Mutations in an antibody Fv designed against ribosomal protein uL13

The target was large ribosomal subunit protein uL13 from Methanococcus maripaludis: MVVVNAENAVVGRLASYVAKLALSGEEITVVNAEKAIMTGNKEYIFQKYVQLRTRKSISNPKKMGPKYPRRPDDIVRRVIRGMLPYKKPRGVEAFKKIKIEVGVPEGVSIDINLGSAPNTIKYVTVGELSQFLGAKF

The starting Fv, numbered sequentially along its heavy (H:) and light (L:) chains, was: VH: QVQLQQSGAELVKPGASVKLSCKASGYTDTINLMNWVRQRPEQGLEWIGWIMPYSGAIQYNEKFKGKATLTTDTSSSTAYMQLSRLTSEDSAVYFCARLDLPNMRSYWGQGTLVTVSA VL: DIVMTQSPATLSVTPGDRVSLSCRASQSIYELLHWYQQKSHESPRLLIKYATELLSGIPSRFSGSGSGSDFTLSINSVEPEDVGVYYCQNHTLSSMTFGAGTKLELK

Folding the sequences together gives this model.
């Protein structure tokens, strides 16, 4: 089992890395999901997720569509799922090998850090986005 | 620049219902939430809820569930709020507002005075 | 639900004074807090977004600080035109609630 620290890791890069490890047969636990980052303008990112949370159903335009997740671990999990062939057996099996955690569970040691200090770029953490969306975590 | 024009003052009796309107103009193709806010005489601002004009998705302040009903008509760029079973405690100015805009330049309507009197 | 608590309820000041208005959230909201000013007979006006970002056209004597659950709006030299009520607002989709307000008035 490989423990990956999401702190200061760009969510897309984190998800690609974790998906590759899972497809190779590794069991992965991602910790500090709320501390992963999305680069770019905060207000634009928030607007995008408002759209995802309030969109109509594609199959029935008179109904609300599936709700995008709000919790940090669920948001990160959804991005990782998008990096996998999750409709096929190998993708399903890889996805089952991935656990996502808010914070660091007791007694867990970090094996891999993907993040770097983002002191000069615009970003928002997954935790802040989750709070904006109304999640409790 | 978004402009929000609200319907005129209402004088109603206890137990009645009233339907307030808020028409948006300017950046009308922008998908933004329409918020409603109450301000009773010499009181603070109370958030009532928001509605997403395109999809009709709604979020209410729990305090106003059953009191307020939000709807939209996208063809006219108009949001509506119906207030039910009015009492004197509902006498207030009611604002519509775009509180989620990226620029946050405070797009508020002018307010609609609702007076509930026997 | 997230409760926004403002203090003091009223602040009486003399022009030129440095003042601070407090807002406390009942739980962490990161920097998802906005400050509004409402002058008599007017709609509220946004002053500061995301706790610290001063909007274009707002005088530089206004500033915001804090994150998490404790926030402050500061006016470093009060002008007579600053009279009004100041509201903090939780900026989340589930609850865009306001504090009760702090009334700023001249002595």
């Amino acid at each position: 089992m490989v423990v990956v620290n999401a702190e200061n890791a760009v969510v897309g890069r984190l998800a690609s890395y974790v998906a590759k490890l899972a497809l190779s047969g590794e069991e992965i636990t991602v910790v500090n999901a709320e501390k992963a980052i999305m680069t770019g303008n905060k207000e634009y990112i928030f607007q995008k997720y408002v759209q995802l949370r309030t969109r109509k159903s594609i199959s029935n335009p008179k109904k609300m569509g599936p709700k995008y997740p709000r919790r940090p671990d669920d948001i990160v999990r959804r991005v990782i799922r998008g990096m996998l062939p999750y409709k096929k057996p190998r993708g399903v099996e890889a996805f089952k090998k991935i656990k996502i955690e808010v914070g660091v569970p007791e007694g867990v040691s970090i094996d891999i850090n993907l993040g770097s200090a983002p002191n000069t770029i615009k970003y928002v953490t997954v935790g802040e986005l989750s709070q904006f969306l109304g999640a409790k975590f | 620049q978004v402009q929000l024009q609200q319907s005129g003052a209402e004088l109603v009796k206890p137990g009645a219902s009233v339907k307030l309107s808020c028409k948006a103009s300017g950046y009308t193709d922008t998908i933004n939430l329409m918020n409603w806010v109450r301000q009773r005489p010499e009181q603070g601002l109370e958030w009532i809820g928001w509605i997403m004009p395109y999809s009709g998705a709604i979020q209410y302040n729990e305090k106003f569930k059953g009191k307020a009903t939000l709807t939209t008509d996208t063809s006219s760029s108009t949001a509506y709020m119906q207030l039910s079973r009015l009492t004197s405690e509902d006498s207030a100015v009611y604002f519509c507002a775009r509180l989620d805009l990226p620029n946050m330049r405070s797009y508020w309507g002018q307010g609609t005075l609702v007076t509930v009197s026997a | 639900d997230i409760v926004m608590t403002q203090s003091p309820a009223t602040l009486s000041v003399t022009p030129g004074d440095r003042v601070s208005l407090s807002c406390r959230a009942s739980q962490s909201i990161y920097e998802l807090l906005h400050w509004y000013q409402q002058k008599s007979h007017e709609s509220p006006r946004l002053l500061i977004k995301y706790a610290t970002e001063l909007l274009s056209g707002i005088p530089s004597r206004f500033s915001g600080s804090g994150s998490g659950s404790d926030f402050t709006l500061s006016i470093n030299s009060v002008e007579p035109e600053d009279v009004g009520v100041y509201y903090c607002q939780n900026h989340t989709l589930s609850s865009m609630t306001f504090g009760a307000g702090t009334k700023l008035e001249l002595k």

All structures were modelled, and every statement about binding is a prediction from the computed interface, not a measurement.

Round 1. H:M52L + L:Y30Q was tested against the starting design, the initial reference. H:Met52 in CDR-H2 lay against target Thr54, and L:Tyr30 in CDR-L1 covered target Gly127, Glu128, Gln131 and Phe137. Predicted affinity decreased sharply, and the variant could not be placed reliably on the target. Glutamine probably could not replace the broad aromatic ring, although the leucine may also have contributed.

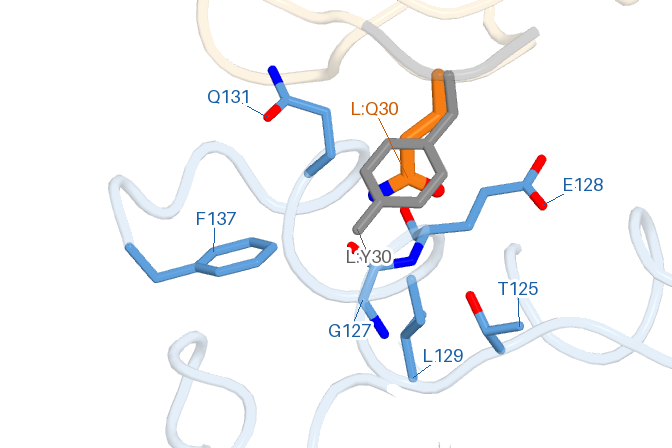
L:Y30Q near target Gly127, Glu128, Gln131 and Phe137, with the old side chain gray, the new one orange and target residues blue. Here and below, any dashes link polar atoms that lie close in one sampled model; a bond that most other predictions lack is treated as absent in the text.

Round 2. H:Y54R + H:N103D changed a CDR-H2 tyrosine, whose backbone hydrogen-bonded to target Lys56, and a CDR-H3 asparagine with no persistent target contact. Predicted affinity increased, and the variant became the reference. H:Arg54 only grazed target Gln51, and H:Asp103 also lacked a lasting partner. The Fv shifted, bringing H:Leu33 against target Gln47 and H:Met52 against target Val50 and Gln51. This repacking may explain the gain, which could not be assigned to either mutation.

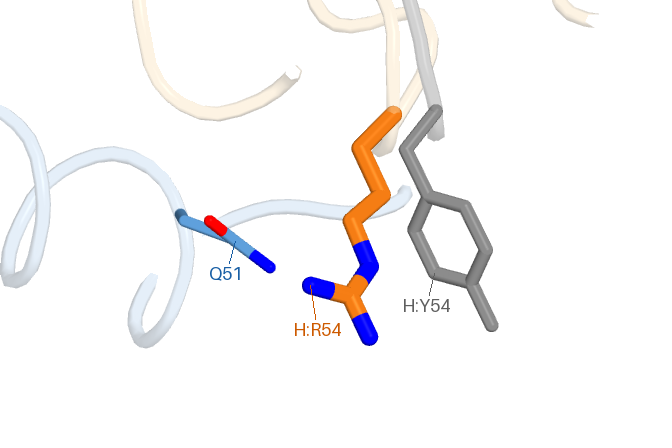
H:Y54R beside target Gln51.

Round 3. In L:Y50K + L:L93F, the CDR-L2 tyrosine had rested on target Lys42 and Phe46 and hydrogen-bonded to Glu43. The CDR-L3 leucine had touched target Val50 and Phe132, with a main-chain hydrogen bond to the latter. A large decrease in predicted affinity followed, with no credible binding mode. Lysine removed a ring and put positive charge near target Lys42, while phenylalanine may have been too bulky for the leucine's place.

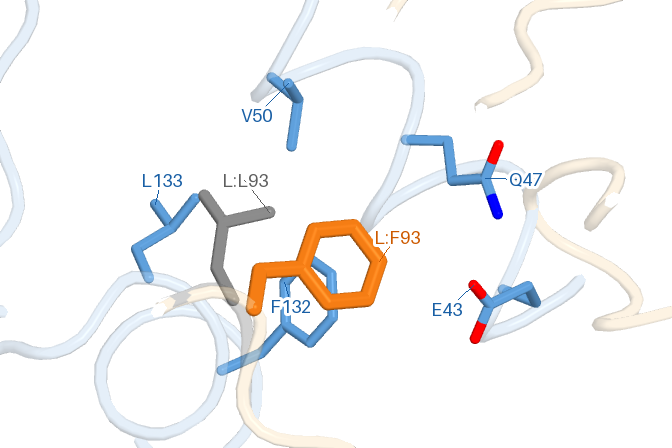
L:L93F with target Val50, Phe132 and Leu133.

Round 4. H:P102R + L:T92K replaced a CDR-H3 proline, hydrogen-bonded through its backbone to target Asn41, and a CDR-L3 threonine that brushed target Gln131 and Phe132. Predicted affinity decreased steeply, and the model gave no dependable placement. Burying a long, charged lysine beside target Phe132 could have been costly, but its effect was not separated from the arginine's.

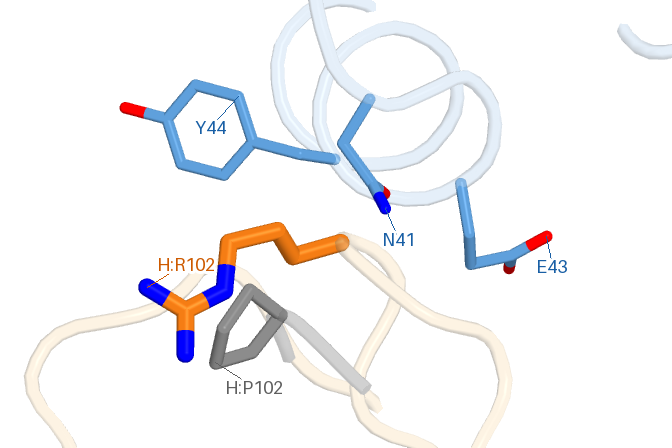
H:P102R near target Asn41, Glu43 and Tyr44.

Round 5. H:P102S altered the same proline, with its backbone bond to target Asn41, on its own. The mutation increased predicted affinity and was carried forward. In a shifted pose, the H:Ser102 backbone bonded to target Gln47, H:Leu101 settled against that glutamine, and H:Ser55 gained a backbone bond to target Lys56. Releasing proline's constraint plausibly let the loop fit the target helix better.

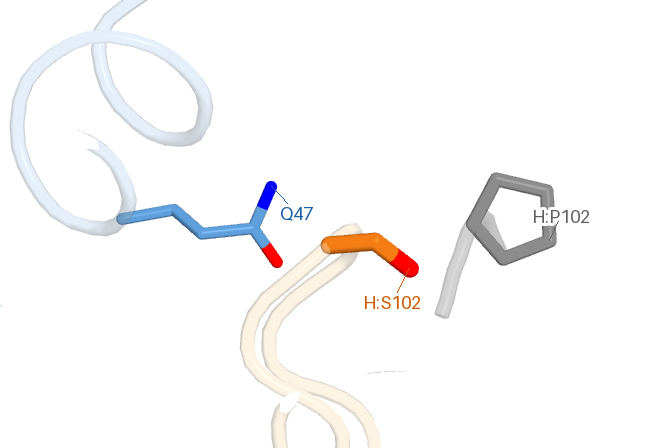
H:P102S beside target Gln47.

Round 6. L:T92S + L:S94R changed two CDR-L3 residues: the threonine lay against target Gln131 and Phe132, and the serine skimmed target Gly134. Predicted affinity decreased greatly, leaving no well-defined complex. Arginine was the more drastic substitution and may have crowded the target loop, though this pair could not establish that.

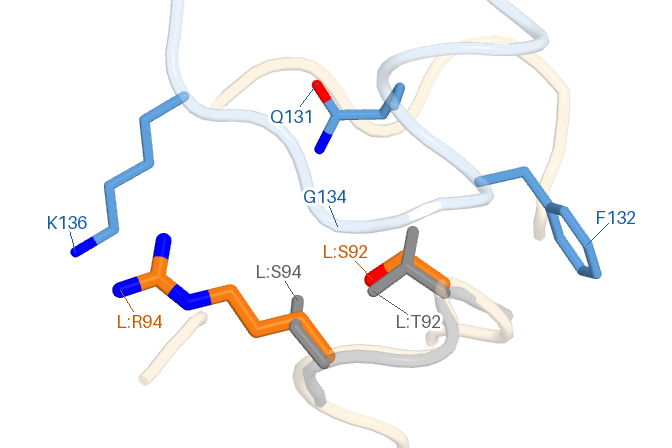
L:T92S + L:S94R near target Gln131, Phe132, Gly134 and Lys136.

Round 7. H:I31L exchanged a CDR-H1 isoleucine, which contacted target Gln47 and Gln51, for its isomer. Predicted affinity was essentially unchanged, so the reference stood. The leucine touched target Tyr44 and Gln51 as the Fv moved. New contacts between H:Leu33 and target Gln47 apparently offset losses at target Val50, Thr54 and Lys56.

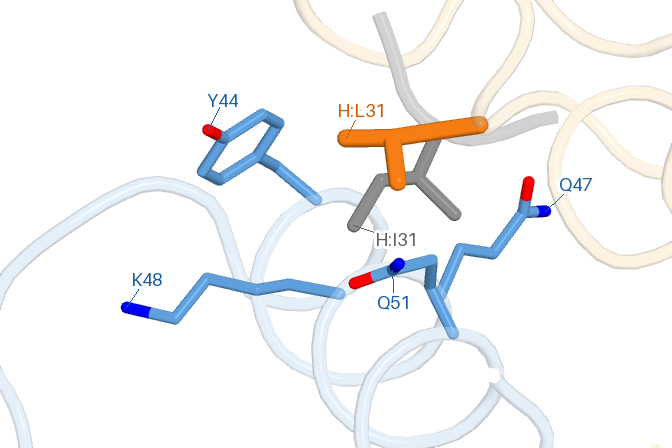
H:I31L among target Tyr44, Gln47, Lys48 and Gln51.

Round 8. H:I31Y put an aromatic ring in place of the same isoleucine, against target Gln47 and Gln51. Here predicted affinity decreased markedly. Tyrosine kept both partners, but the contacts of H:Met52 with target Thr54, H:Ser55 with target Lys56 and H:Leu101 with target Gln47 were lost. H:Asp100 also approached the similarly charged target Glu43. The larger side chain seemed to disturb its surroundings more than leucine had.

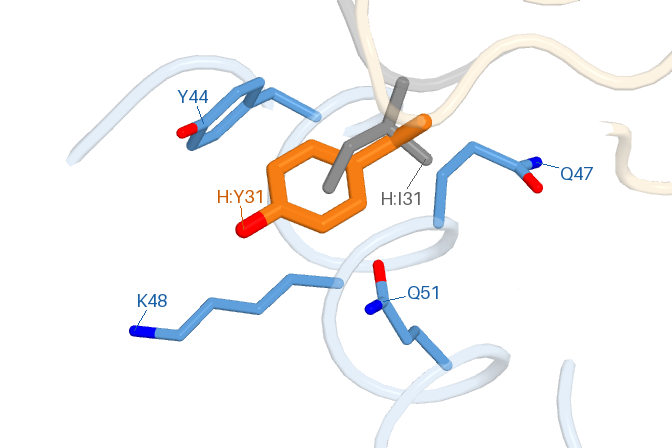
H:I31Y among target Tyr44, Gln47, Lys48 and Gln51.

Round 9. H:S55A + H:S102R replaced two serines. The first, in CDR-H2, touched target Thr54 and made a backbone bond to Lys56; the second made one to target Gln47. Predicted affinity stayed about level, and neither mutation was retained. The alanine only grazed target Thr54, and the arginine only grazed Asn41, but the pose shifted and H:Ile31 gained target Tyr44 and Lys48, perhaps compensating. Arginine at H:102 was thus tolerable here, casting suspicion on the lysine in round 4.

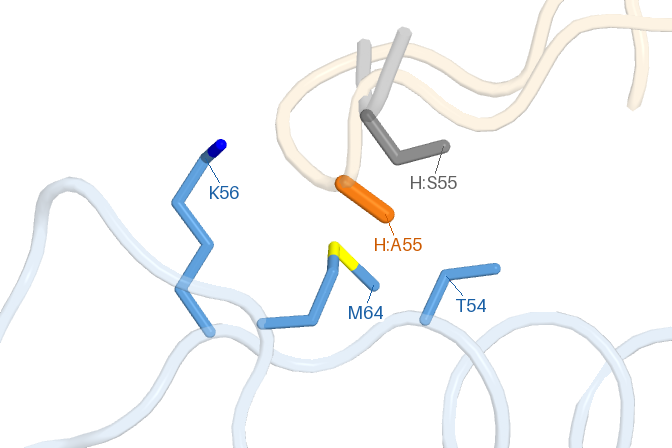
H:S55A near target Thr54, Lys56 and Met64.

Round 10. L:H91I + L:T92S altered adjacent CDR-L3 residues, a histidine in marginal contact with target Phe132 and the threonine against target Gln131 and Phe132. An increase in predicted affinity made this the new reference. L:Ile91 packed against target Phe132, L:Ser92 hydrogen-bonded to the backbone of target Gln131, and L:Tyr50 regained its bond to target Glu43. A nonpolar neighbor for the ring and a small donor for the backbone probably both helped, though neither was tested alone. The result also pointed to the arginine as the likelier problem in round 6.

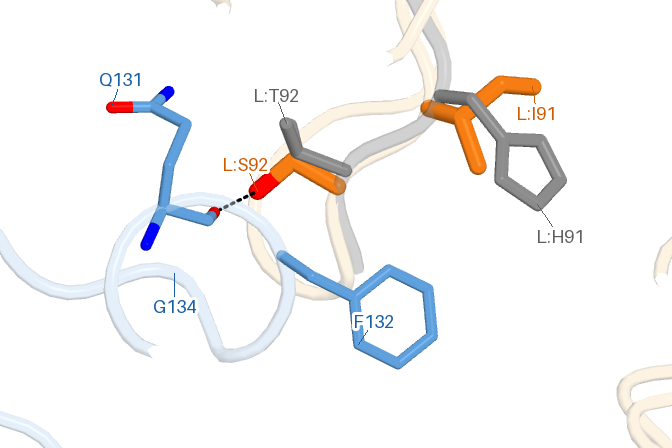
L:H91I + L:T92S with target Gln131, Phe132 and Gly134.

Round 11. H:L101N made a polar residue of the CDR-H3 leucine lying on target Gln47 and Val50. Predicted affinity decreased substantially. The asparagine only brushed target Asn41 and Glu43, and H:Met104 came away from target Phe46 and Phe132. The leucine's nonpolar reach had likely helped hold the loop on this hydrophobic surface.

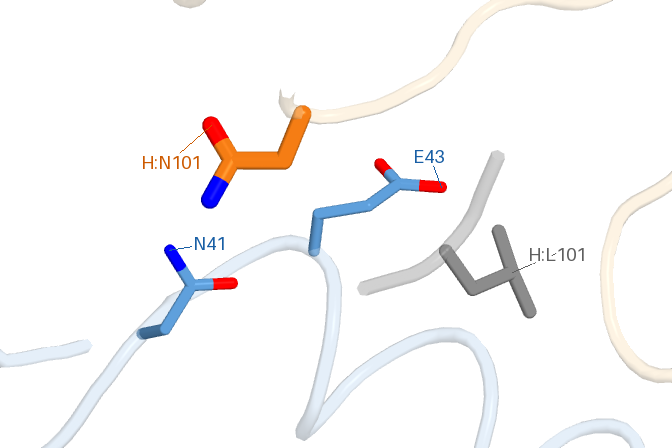
H:L101N near target Asn41 and Glu43.

Round 12. H:L101V + L:L93F shortened that leucine, on target Gln47 and Val50, and enlarged the one touching target Phe132 and Leu133. The pair produced a large decrease in predicted affinity. In a shifted pose, L:Phe93 kept its predecessor's contacts and added target Val50. H:Val101 moved to target Asn41, Glu43 and Tyr44, while H:Met104 lost target Phe46. The resemblance to round 11 suggested that valine was too short, but phenylalanine, also present in round 3, remained suspect.

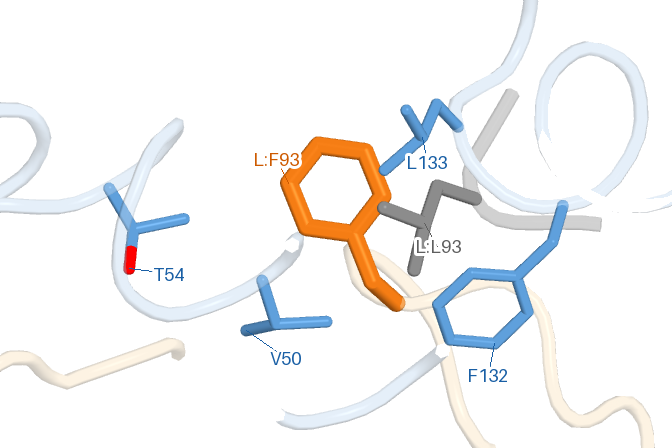
L:L93F with target Val50, Thr54, Phe132 and Leu133.

Round 13. L:Y50H + L:S92W replaced the tyrosine that touched target Lys42 and bonded to Glu43, along with the serine bonded to the backbone of target Gln131. Predicted affinity decreased heavily, and no convincing complex emerged. Tryptophan probably overfilled a site suited to small residues, and histidine may have fallen short of the tyrosine's contacts.

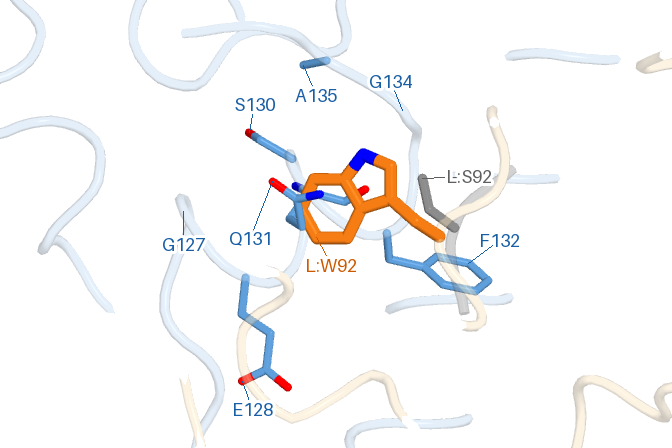
L:S92W near target Gln131, Phe132 and Gly134.

Round 14. L:E31I removed a CDR-L1 glutamate close to the negative charge of target Glu128. The mutation decreased predicted affinity and was not kept. Isoleucine made only slight contact with target Lys42, and L:Tyr30, L:Leu32 and H:Met104 lost target Gly127, Glu128 and Phe46, respectively. The glutamate, which had formed a salt bridge with target Lys42 in the starting design, may have suited this charged surface despite the repulsion.

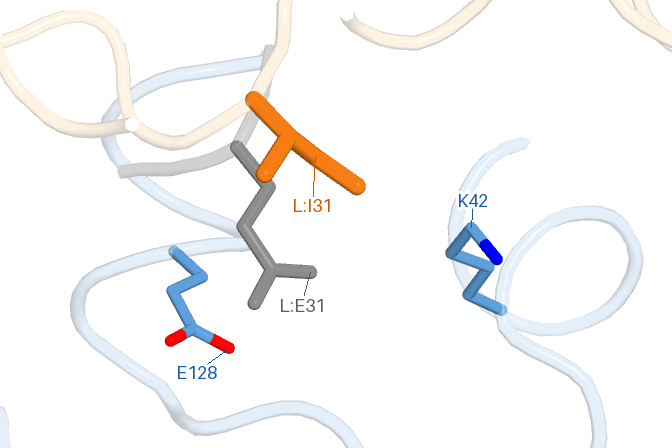
L:E31I with target Lys42 and Glu128.

The best design came from round 10 and carried H:Y54R + H:P102S + H:N103D + L:H91I + L:T92S. Its interface was modelled with confidence, and its predicted affinity was far above that of the starting Fv.

Final sequence: VH: QVQLQQSGAELVKPGASVKLSCKASGYTDTINLMNWVRQRPEQGLEWIGWIMPRSGAIQYNEKFKGKATLTTDTSSSTAYMQLSRLTSEDSAVYFCARLDLSDMRSYWGQGTLVTVSA VL: DIVMTQSPATLSVTPGDRVSLSCRASQSIYELLHWYQQKSHESPRLLIKYATELLSGIPSRFSGSGSGSDFTLSINSVEPEDVGVYYCQNISLSSMTFGAGTKLELK

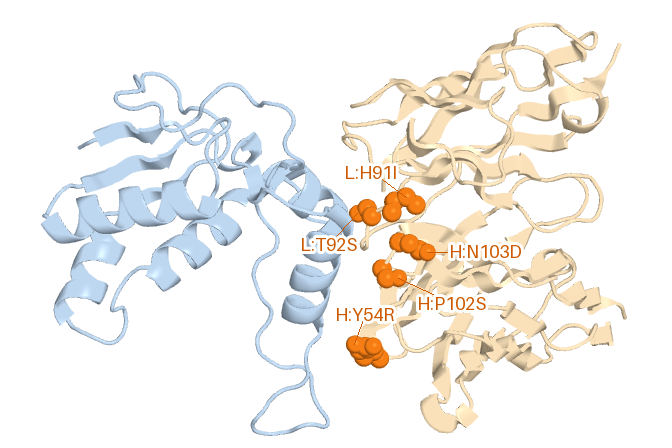
The final complex, with the target pale blue, the binder pale orange and the side chains that differ from the start as orange spheres.

Overall, the predictions favored medium-sized nonpolar side chains on the surface formed by target Phe46, Val50, Phe132 and Leu133, supplied by H:Met52, H:Leu101, H:Met104, L:Leu32, L:Ile91 and L:Leu93. They also favored small serines at H:102 and L:92, and an aliphatic residue at H:31 against target Gln51. Around this core, the preferred design kept L:Tyr30 over target Gln131 and Phe137, L:Tyr50 and a salt bridge from L:Lys49 at target Glu43, and glutamate at L:31.

The single mutations predicted to be worth avoiding were tyrosine at H:31, asparagine at H:101 and isoleucine at L:31. Bulkier residues at L:92 to L:94 and replacement of L:Tyr30 or L:Tyr50 were also disfavored, although that evidence came only from paired mutations.